The target is an NLP/P60 family protein from Blattabacterium.

Target sequence: MFTPYRYGGKTKTGIDCSAFIKNVFASYKISLPRISYHQAKKGFFVPKEQIEKGDLLFFATGTSKKINHVGMVIHVSPNNIFFIHASTSNGVIISQLYQKYWNHRFIMARRILYSS

Starting minibinder sequence: MMSEKEKMLKEMKEMLEKMPKEAKEIKEILKALYDRYEKYVEEGKDEEKIYSVYYAFKFIIELFAKNN

Folding the sequences together gives this model.
Amino acid sequence: MFTPYRYGGKTKTGIDCSAFIKNVFASYKISLPRISYHQAKKGFFVPKEQIEKGDLLFFATGTSKKINHVGMVIHVSPNNIFFIHASTSNGVIISQLYQKYWNHRFIMARRILYSS
Amino acid sequence: MMSEKEKMLKEMKEMLEKMPKEAKEIKEILKALYDRYEKYVEEGKDEEKIYSVYYAFKFIIELFAKNN
């Protein structure tokens, strides 16, 4: 662990970002894998400039480029993309993709929900 | 009258209370968003931050409604 949160619920350190996302999608009757790295393989790739509300954003927050964090886009503005995710230090929060911390750690976006 | 922020909070509470018991996982998410919104308002966070929580709440309700 190197950030306030950790994924998976299998570590003692973390609020479970991927469990949060899994729960949201379960209400839509979509069964997602438990681990964010596996969630990153669902749906189809979305170019950054085509990100829309409902898309999943995947990040690498550790020392490697391995995906270990996930959030869901809730609002898109001309200058930013807002996403909801679980954070160990703050629980469920809203963050901005183009904020330096998140932008530098962003790996890719996936779309599982076709229309909102 | 009530402020726009207070109206939104009341709306969120009403929607949360109307959620069926079978929707336990989604209700827990919605409750977390409700609590976050309330906390942000109490702390005087800027409106962009406060309203983004409201937008997230409404979007999740819409997702649930479309599939149920």
């Amino acid at each position: 662990m190197f950030t306030p949160y950790r994924y998976g619920g299998k570590t003692k350190t973390g609020i479970d970002c991927s469990a949060f996302i899994k729960n949201v999608f379960a209400s839509y009757k979509i069964s997602l894998p438990r681990i964010s790295y596996h969630q990153a393989k669902k749906g189809f790739f979305v170019p950054k400039e085509q990100i829309e509300k409902g898309d999943l954003l995947f990040f690498a927050t550790g020392t490697s480029k391995k995906i270990n964090h996930v959030g869901m886009v809730i609002h898109v503005s001309p200058n930013n993309i807002f996403f909801i995710h679980a954070s160990t230090s703050n629980g469920v929060i809203i963050s901005q993709l183009y904020q330096k911390y998140w932008n530098h750690r962003f790996i890719m976006a996936r779309r599982i929900l076709y229309s909102s | 009258m009530m402020s726009e922020k207070e109206k939104m909070l009341k709306e969120m509470k009403e929607m949360l209370e109307k959620m069926p018991k079978e929707a336990k996982e989604i209700k827990e998410i919605l409750k977390a968003l409700y609590d976050r919104y309330e906390k942000y308002v109490e702390e005087g966070k800027d409106e962009e931050k406060i309203y983004s929580v409201y937008y997230a709440f409404k979007f999740i309700i819409e997702l649930f409604a479309k599939n149920n």

All structures and outcomes here are computed predictions, and none has been tested by experiment.

## Round 1: positions 48, 55 and 63

Where the starting binder takes arginine in place of Glu48, phenylalanine in place of Tyr55 and tyrosine in place of Leu63, all in helix 3, its predicted affinity falls. Neither version has a reliable placement on the target, so contacts cannot explain the difference. The starting design remains the template, the best design so far and the one that receives the next mutations.

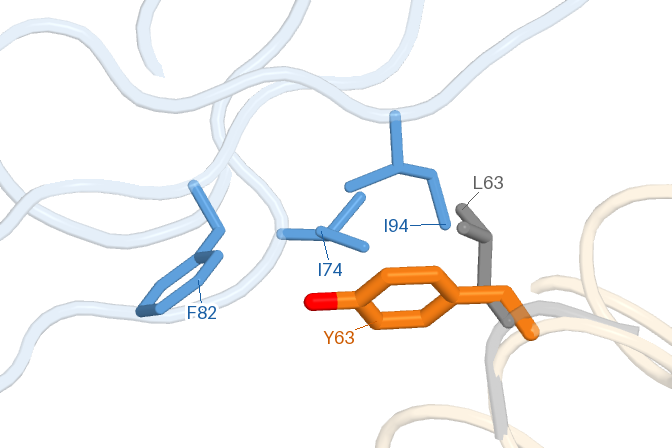
Tyrosine (orange) in place of Leu63 (gray), with the old binder laid onto the new pose and the target's Ile74, Phe82 and Ile94 in blue. In every panel, a dashed line is a polar contact in that particular model; the text follows the consensus of the predictions, so the two can differ.

## Round 2: positions 29, 48 and 67

Serine in place of Ile29, glutamine in place of Glu48 and aspartate in place of Asn67, versus the template: weaker predicted binding. Helix 2 loses a hydrophobic side chain, and a negative charge moves toward the end of helix 3. With the binding mode still uncertain, the cause is unknown.

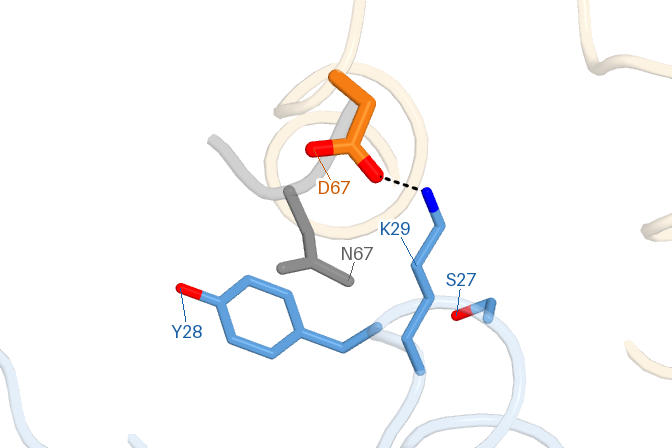
Aspartate in place of Asn67, with the target's Ser27, Tyr28 and Lys29.

## Round 3: positions 29, 56 and 59

If the binder receives tyrosine in place of Ile29, valine in place of Ala56 and asparagine in place of Phe59, binding is expected to go down. Two side chains grow, while an aromatic ring becomes a polar amide. Again there is no trustworthy interface to interpret, and the template stands.

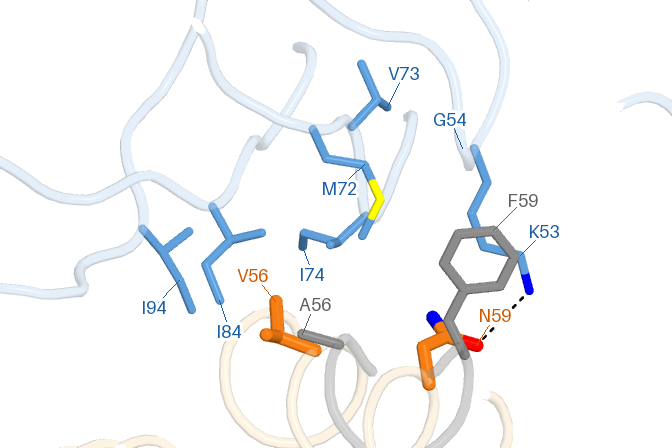
Asparagine in place of Phe59 and valine in place of Ala56, with target residues including Lys53, Met72, Ile74 and Ile94.

## Round 4: positions 25, 55 and 60

Relative to the template, a binder with valine in place of Glu25, leucine in place of Tyr55 and leucine in place of Ile60 is predicted to bind better. A well-defined complex now emerges. In helix 2, Val25 rests against the target's Asn23. In helix 3, Leu55 meets the target's His75, while Leu60 only grazes its Val24, Tyr28, Met72 and Ile84.

Removing a charge at position 25 may make that surface easier to bury, but the three effects cannot be separated. This design becomes the template.

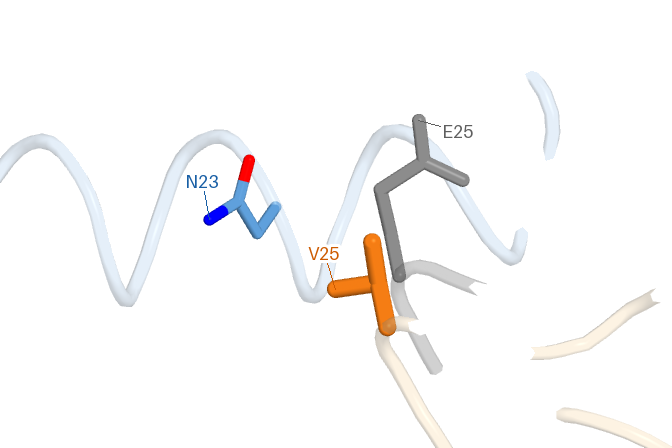
Valine in place of Glu25, with the target's Asn23.

## Round 5: positions 25, 63 and 64

Where the binder has histidine in place of Val25 and tryptophan in place of both Leu63 and Phe64, its modelled affinity drops sharply. In the template, Val25 touches the target's Asn23, Leu63 lies against its Tyr28 and Leu113, and Phe64 brushes its Ser27 and Tyr28. The variant no longer docks convincingly, perhaps because neighbouring indole rings are too bulky here. It is discarded.

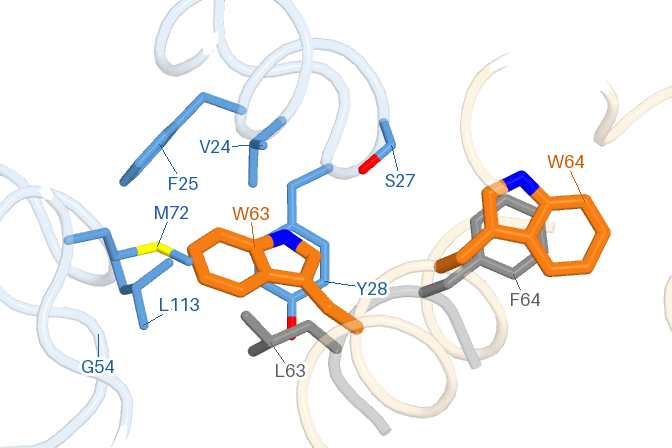
Tryptophan in place of both Leu63 and Phe64, with target residues including Ser27, Tyr28, Met72 and Leu113.

## Round 6: positions 36, 56 and 64

Serine in place of Arg36, tryptophan in place of Ala56 and serine in place of Phe64, versus the template: far weaker predicted binding. The template's Arg36 hydrogen-bonds to the target backbone at Asn90 and Val92, and its Ala56 fits against the target's Ile74 and Ile94. The variant's placement is uncertain. Tryptophan may not fit where a methyl group sits, though either serine could also contribute.

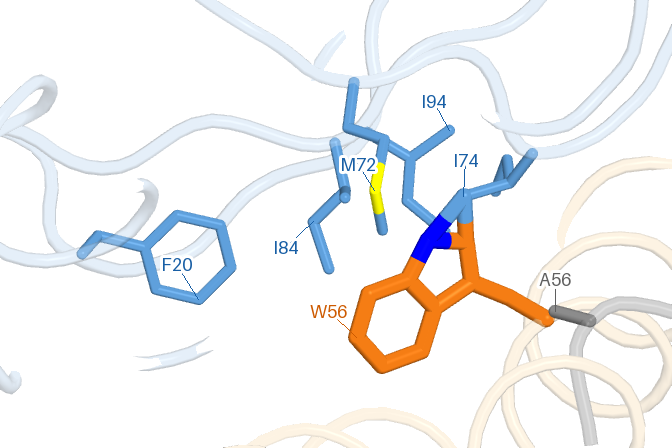
Tryptophan in place of Ala56, with the target's Phe20, Met72, Ile74, Ile84 and Ile94.

## Round 7: positions 32, 56 and 60

If we put leucine in place of Ala32, isoleucine in place of Ala56 and methionine in place of Leu60, computed binding goes down. In the template, Ala32 has no consistent partner and Leu60 makes only glancing contact, whereas Ala56 sits directly against the target. Crowding at position 56 is again plausible, but the variant gives no dependable structure to confirm it.

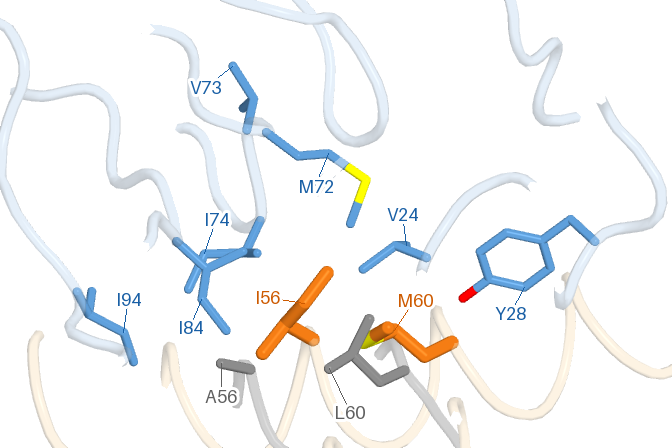
Isoleucine in place of Ala56 and methionine in place of Leu60, with target residues including Val24, Met72, Ile74 and Ile94.

## Round 8: position 67

Relative to the template, tyrosine in place of Asn67 is predicted to give far better binding. Near the end of helix 3, the asparagine contacts only the target's Tyr28. Tyrosine keeps that partner, reaches the target's Ile30 and Leu113, and hydrogen-bonds to the backbone of its Tyr114. The binder's Ile26 also gains contact with the target's Ser27 and Tyr28.

This single mutation earns the credit, probably because its ring covers hydrophobic surface while its hydroxyl finds a polar partner. Tyr67 joins the template.

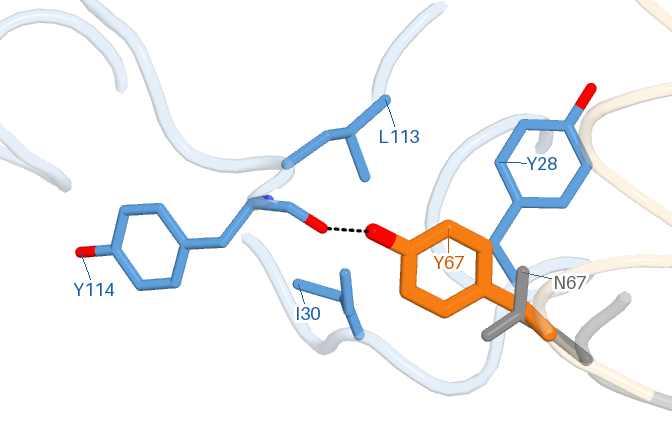
Tyrosine in place of Asn67, with the target's Tyr28, Ile30, Leu113 and Tyr114.

## Round 9: position 29

Where threonine stands in place of Ile29, the binder's predicted affinity is roughly preserved. Both side chains lean on the target's Phe20, and the binder's Ile26 adds a contact with the target's Val24. Threonine is beta-branched like isoleucine and apparently offers enough surface here. The template keeps isoleucine.

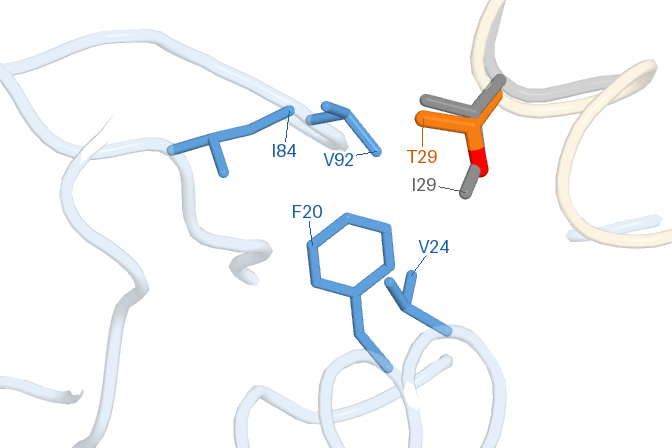
Threonine in place of Ile29, with the target's Phe20, Val24, Ile84 and Val92.

## Round 10: position 33

Valine in place of Leu33, versus the template: much weaker modelled binding. Leucine reaches from helix 2 to the target's Ile84, while the shorter valine meets its Val92 instead. Although the binder's Ile26 picks up the target's Val24, helix 3 suffers: Glu48 loses the target's Phe82, and both Phe59 and Leu63 lose its Met72. Leucine's extra reach seems to help seat both helices, and it is retained.

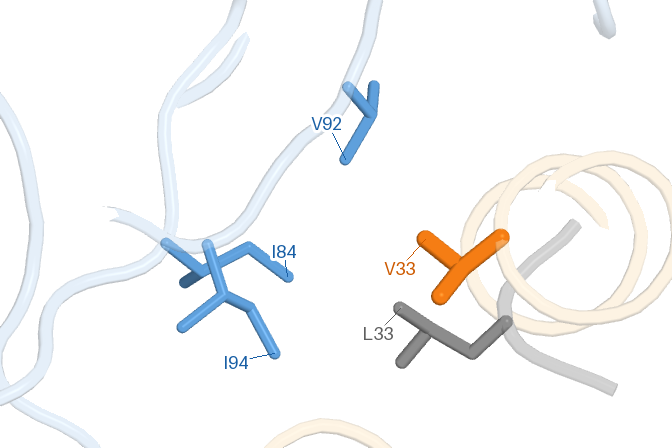
Valine in place of Leu33, with the target's Ile84, Val92 and Ile94.

## Round 11: positions 48, 64 and 67

If the binder takes threonine in place of Glu48, valine in place of Phe64 and isoleucine in place of Tyr67, binding is expected to fall steeply. The complex becomes poorly defined. Isoleucine's side chain cannot reproduce the hydrogen bond to the target's Tyr114, a likely cost. All three replacements are also beta-branched, a shape that helices tend to disfavor.

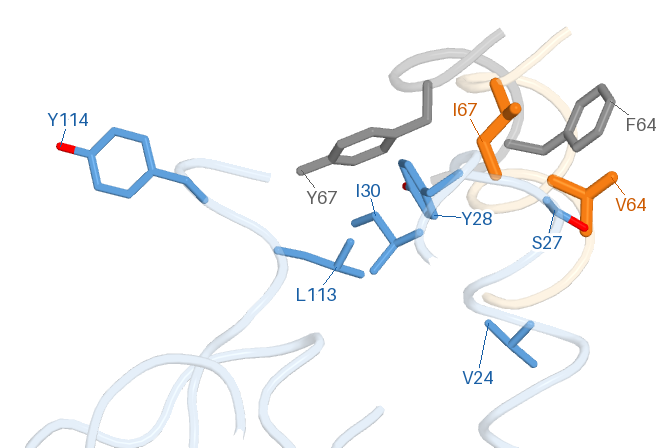
Isoleucine in place of Tyr67 and valine in place of Phe64, with target residues including Tyr28, Ile30, Leu113 and Tyr114.

## Round 12: positions 59, 67 and 68

Relative to the template, a design with tyrosine in place of Phe59, isoleucine in place of Tyr67 and glutamate in place of Asn68 is predicted to bind far worse. The template's Phe59 covers the target's Lys53, Gly54, Met72 and Ile74, and its terminal Asn68 hydrogen-bonds to the target's Ser27 backbone. The variant cannot be placed reliably. Losing Tyr67 is the common thread with the previous round, though neither round isolates it.

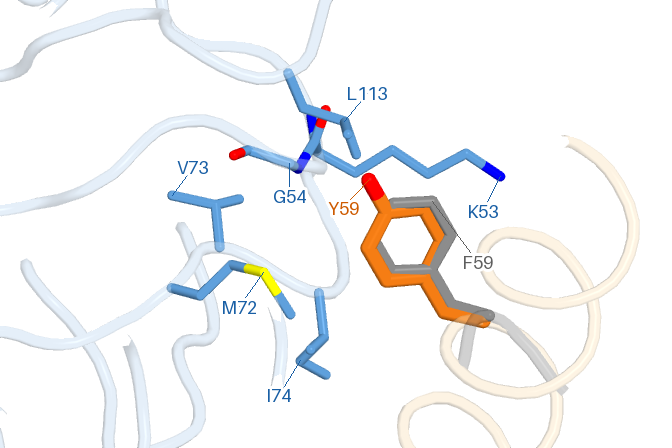
Tyrosine in place of Phe59, with target residues including Lys53, Gly54, Met72 and Ile74.

## Round 13: positions 29, 37 and 49

Where the binder carries threonine in place of Ile29, phenylalanine in place of Tyr37 and valine in place of Lys49, its computed affinity climbs. Thr29 keeps the contact with the target's Phe20, and position 37 has no steady partner before or after. Val49 skims the target's Gln96, whereas the lysine has no lasting contact, and the binder's Val25 gains the target's Val24.

Since threonine alone is about neutral, the gain probably involves the other mutations, though their contacts explain little. All three enter the template.

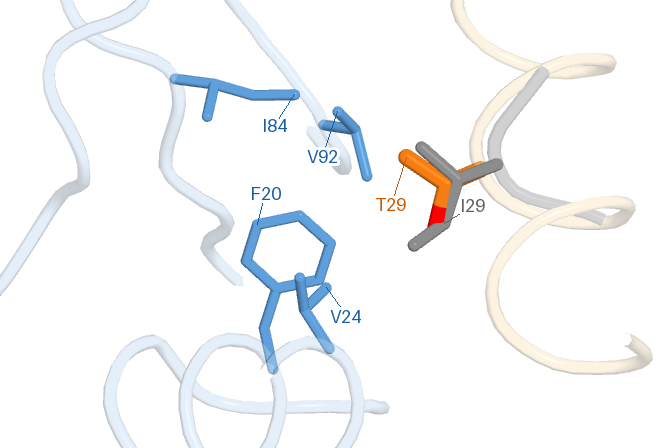
Threonine in place of Ile29, with the target's Phe20, Val24, Ile84 and Val92.

## Round 14: positions 36, 57 and 64

Leucine in place of Arg36, alanine in place of Phe57 and tyrosine in place of Phe64, versus the template: stronger predicted binding. Leu36 gives up arginine's hydrogen bonds to the target's Asn90 and Val92 but still lies against its Ile93. Either ring at position 64 meets the target's Tyr28, and neither residue at 57 engages the target steadily. The binder's Ala56 loses the target's Ile94.

These contacts do not account for the gain, but they suggest that arginine's hydrogen bonds are dispensable. This design is the new template.

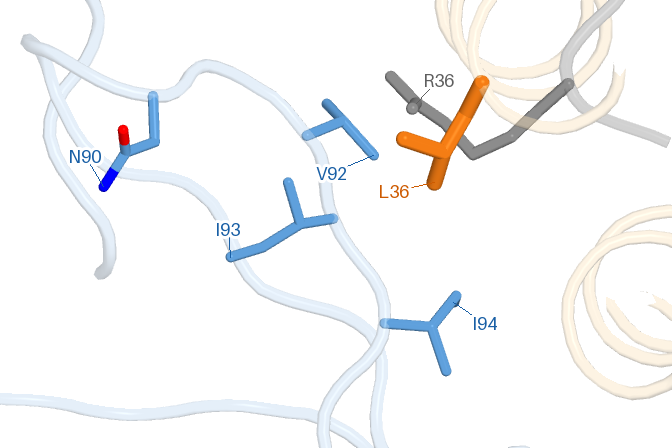
Leucine in place of Arg36, with the target's Asn90, Val92, Ile93 and Ile94.

## Round 15: positions 48, 59 and 64

If we introduce glutamine in place of Glu48, valine in place of Phe59 and isoleucine in place of Tyr64, predicted binding goes down markedly. Positions 48 and 64 still meet the target's Phe82 and Tyr28, respectively. Val59, however, keeps only the target's Ile74, losing its Lys53, Gly54 and Met72. The binder's Ile26 and Ala32 also part from the target's Tyr28 and Val92. Losing the broad ring at 59 is the likeliest cause.

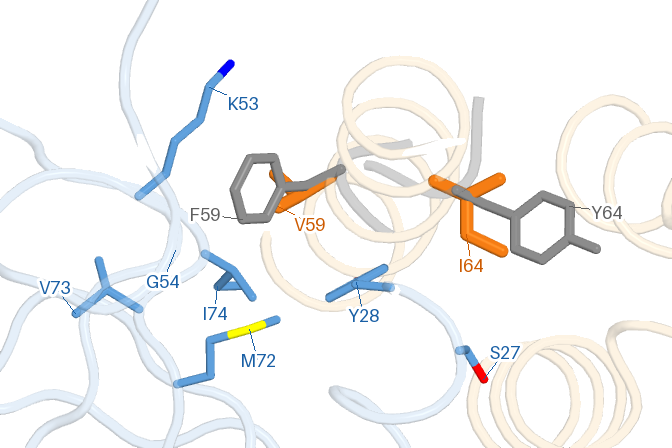
Valine in place of Phe59 and isoleucine in place of Tyr64, with target residues including Tyr28, Lys53, Met72 and Ile74.

## Round 16: position 28

Relative to the template, a binder with serine in place of Glu28 is expected to bind about the same. This helix 2 glutamate makes only faint contact with the target's Phe2, and serine has no regular partner. The position appears peripheral, and the template is unchanged.

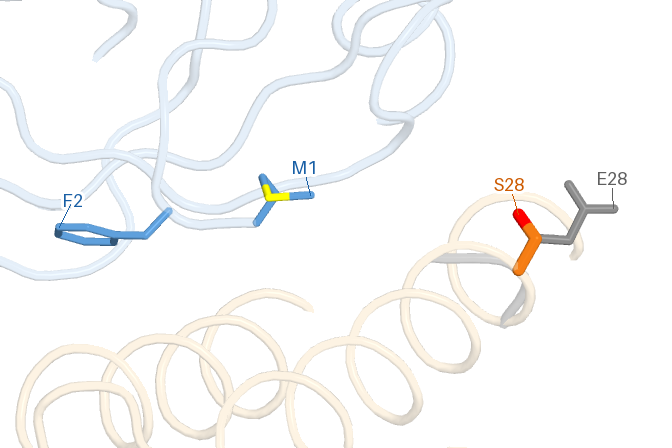
Serine in place of Glu28, with the target's Met1 and Phe2.

## Round 17: positions 25, 29 and 63

Where the binder has leucine in place of Val25, methionine in place of Thr29 and phenylalanine in place of Leu63, its modelled affinity plunges. Leu25 keeps the target's Asn23 but trades its Val24 for Ser27, while Met29 touches the target's Val24 as well as Phe20. Phe63 retains the target's Tyr28 and Leu113 but loses its Met72. Elsewhere, the binder's Val53 gains the target's Ile94, and Phe59 loses the target's Ile74. Three larger side chains may together shift the helices from their better fit.

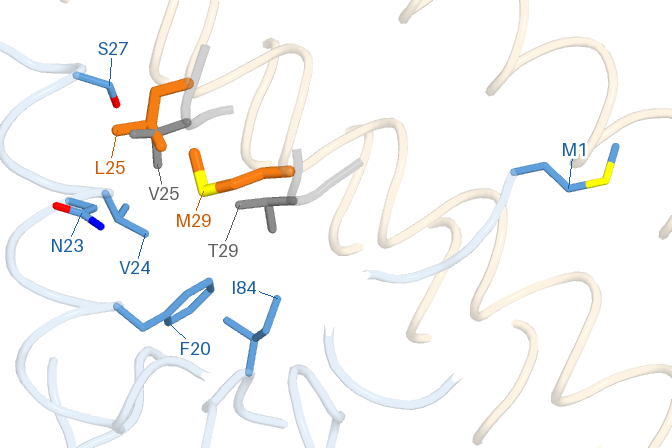
Methionine in place of Thr29 and leucine in place of Val25, with target residues including Phe20, Asn23, Val24 and Ser27.

## What this target wants

The best design overall comes from round 14 and carries the mutations of rounds 4, 8, 13 and 14. It is predicted to bind far better than the starting design, through a confidently modelled interface.

Final sequence: MMSEKEKMLKEMKEMLEKMPKEAKVIKETLKALYDLFEKYVEEGKDEEVIYSVYLAAKFLIELYAKYN

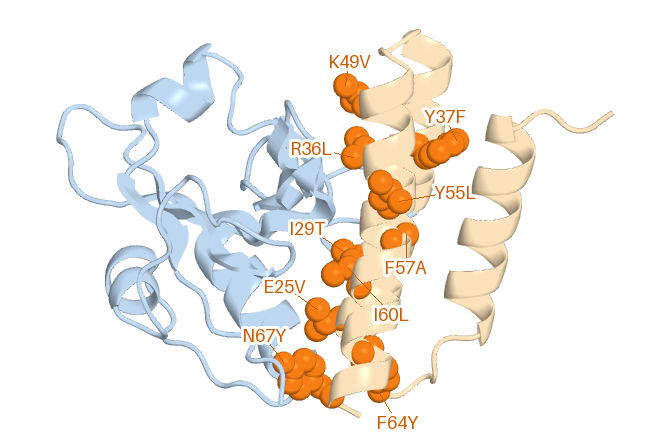
The whole final complex, with the target pale blue, the binder pale orange and side chains that differ from the start as orange spheres.

The predictions favor a largely hydrophobic face across helices 2 and 3. The clearest evidence, from single mutations, supports tyrosine at 67, against the target's Tyr28 and Leu113 and hydrogen-bonded to its Tyr114 backbone, and leucine at 33, long enough to reach the target's Ile84.

Combined mutations suggest phenylalanine at 59 over the target's Met72 and Ile74, a small alanine at 56, and leucine at 63 with an aromatic ring at 64 beside the target's Tyr28. Compact Val25 and Thr29 suit the target's Phe20, Asn23 and Val24, while Leu36 and Leu55 cover its Ile93 and His75. Untested in isolation, the binder's Glu62 forms a salt bridge with the target's Lys53, and its Asn68 hydrogen-bonds to the target's Ser27 backbone.

The predictions disfavor shortening Leu33 and, less certainly, enlarging Ala56, placing an aromatic ring at 63, or removing the rings at 59, 64 and 67.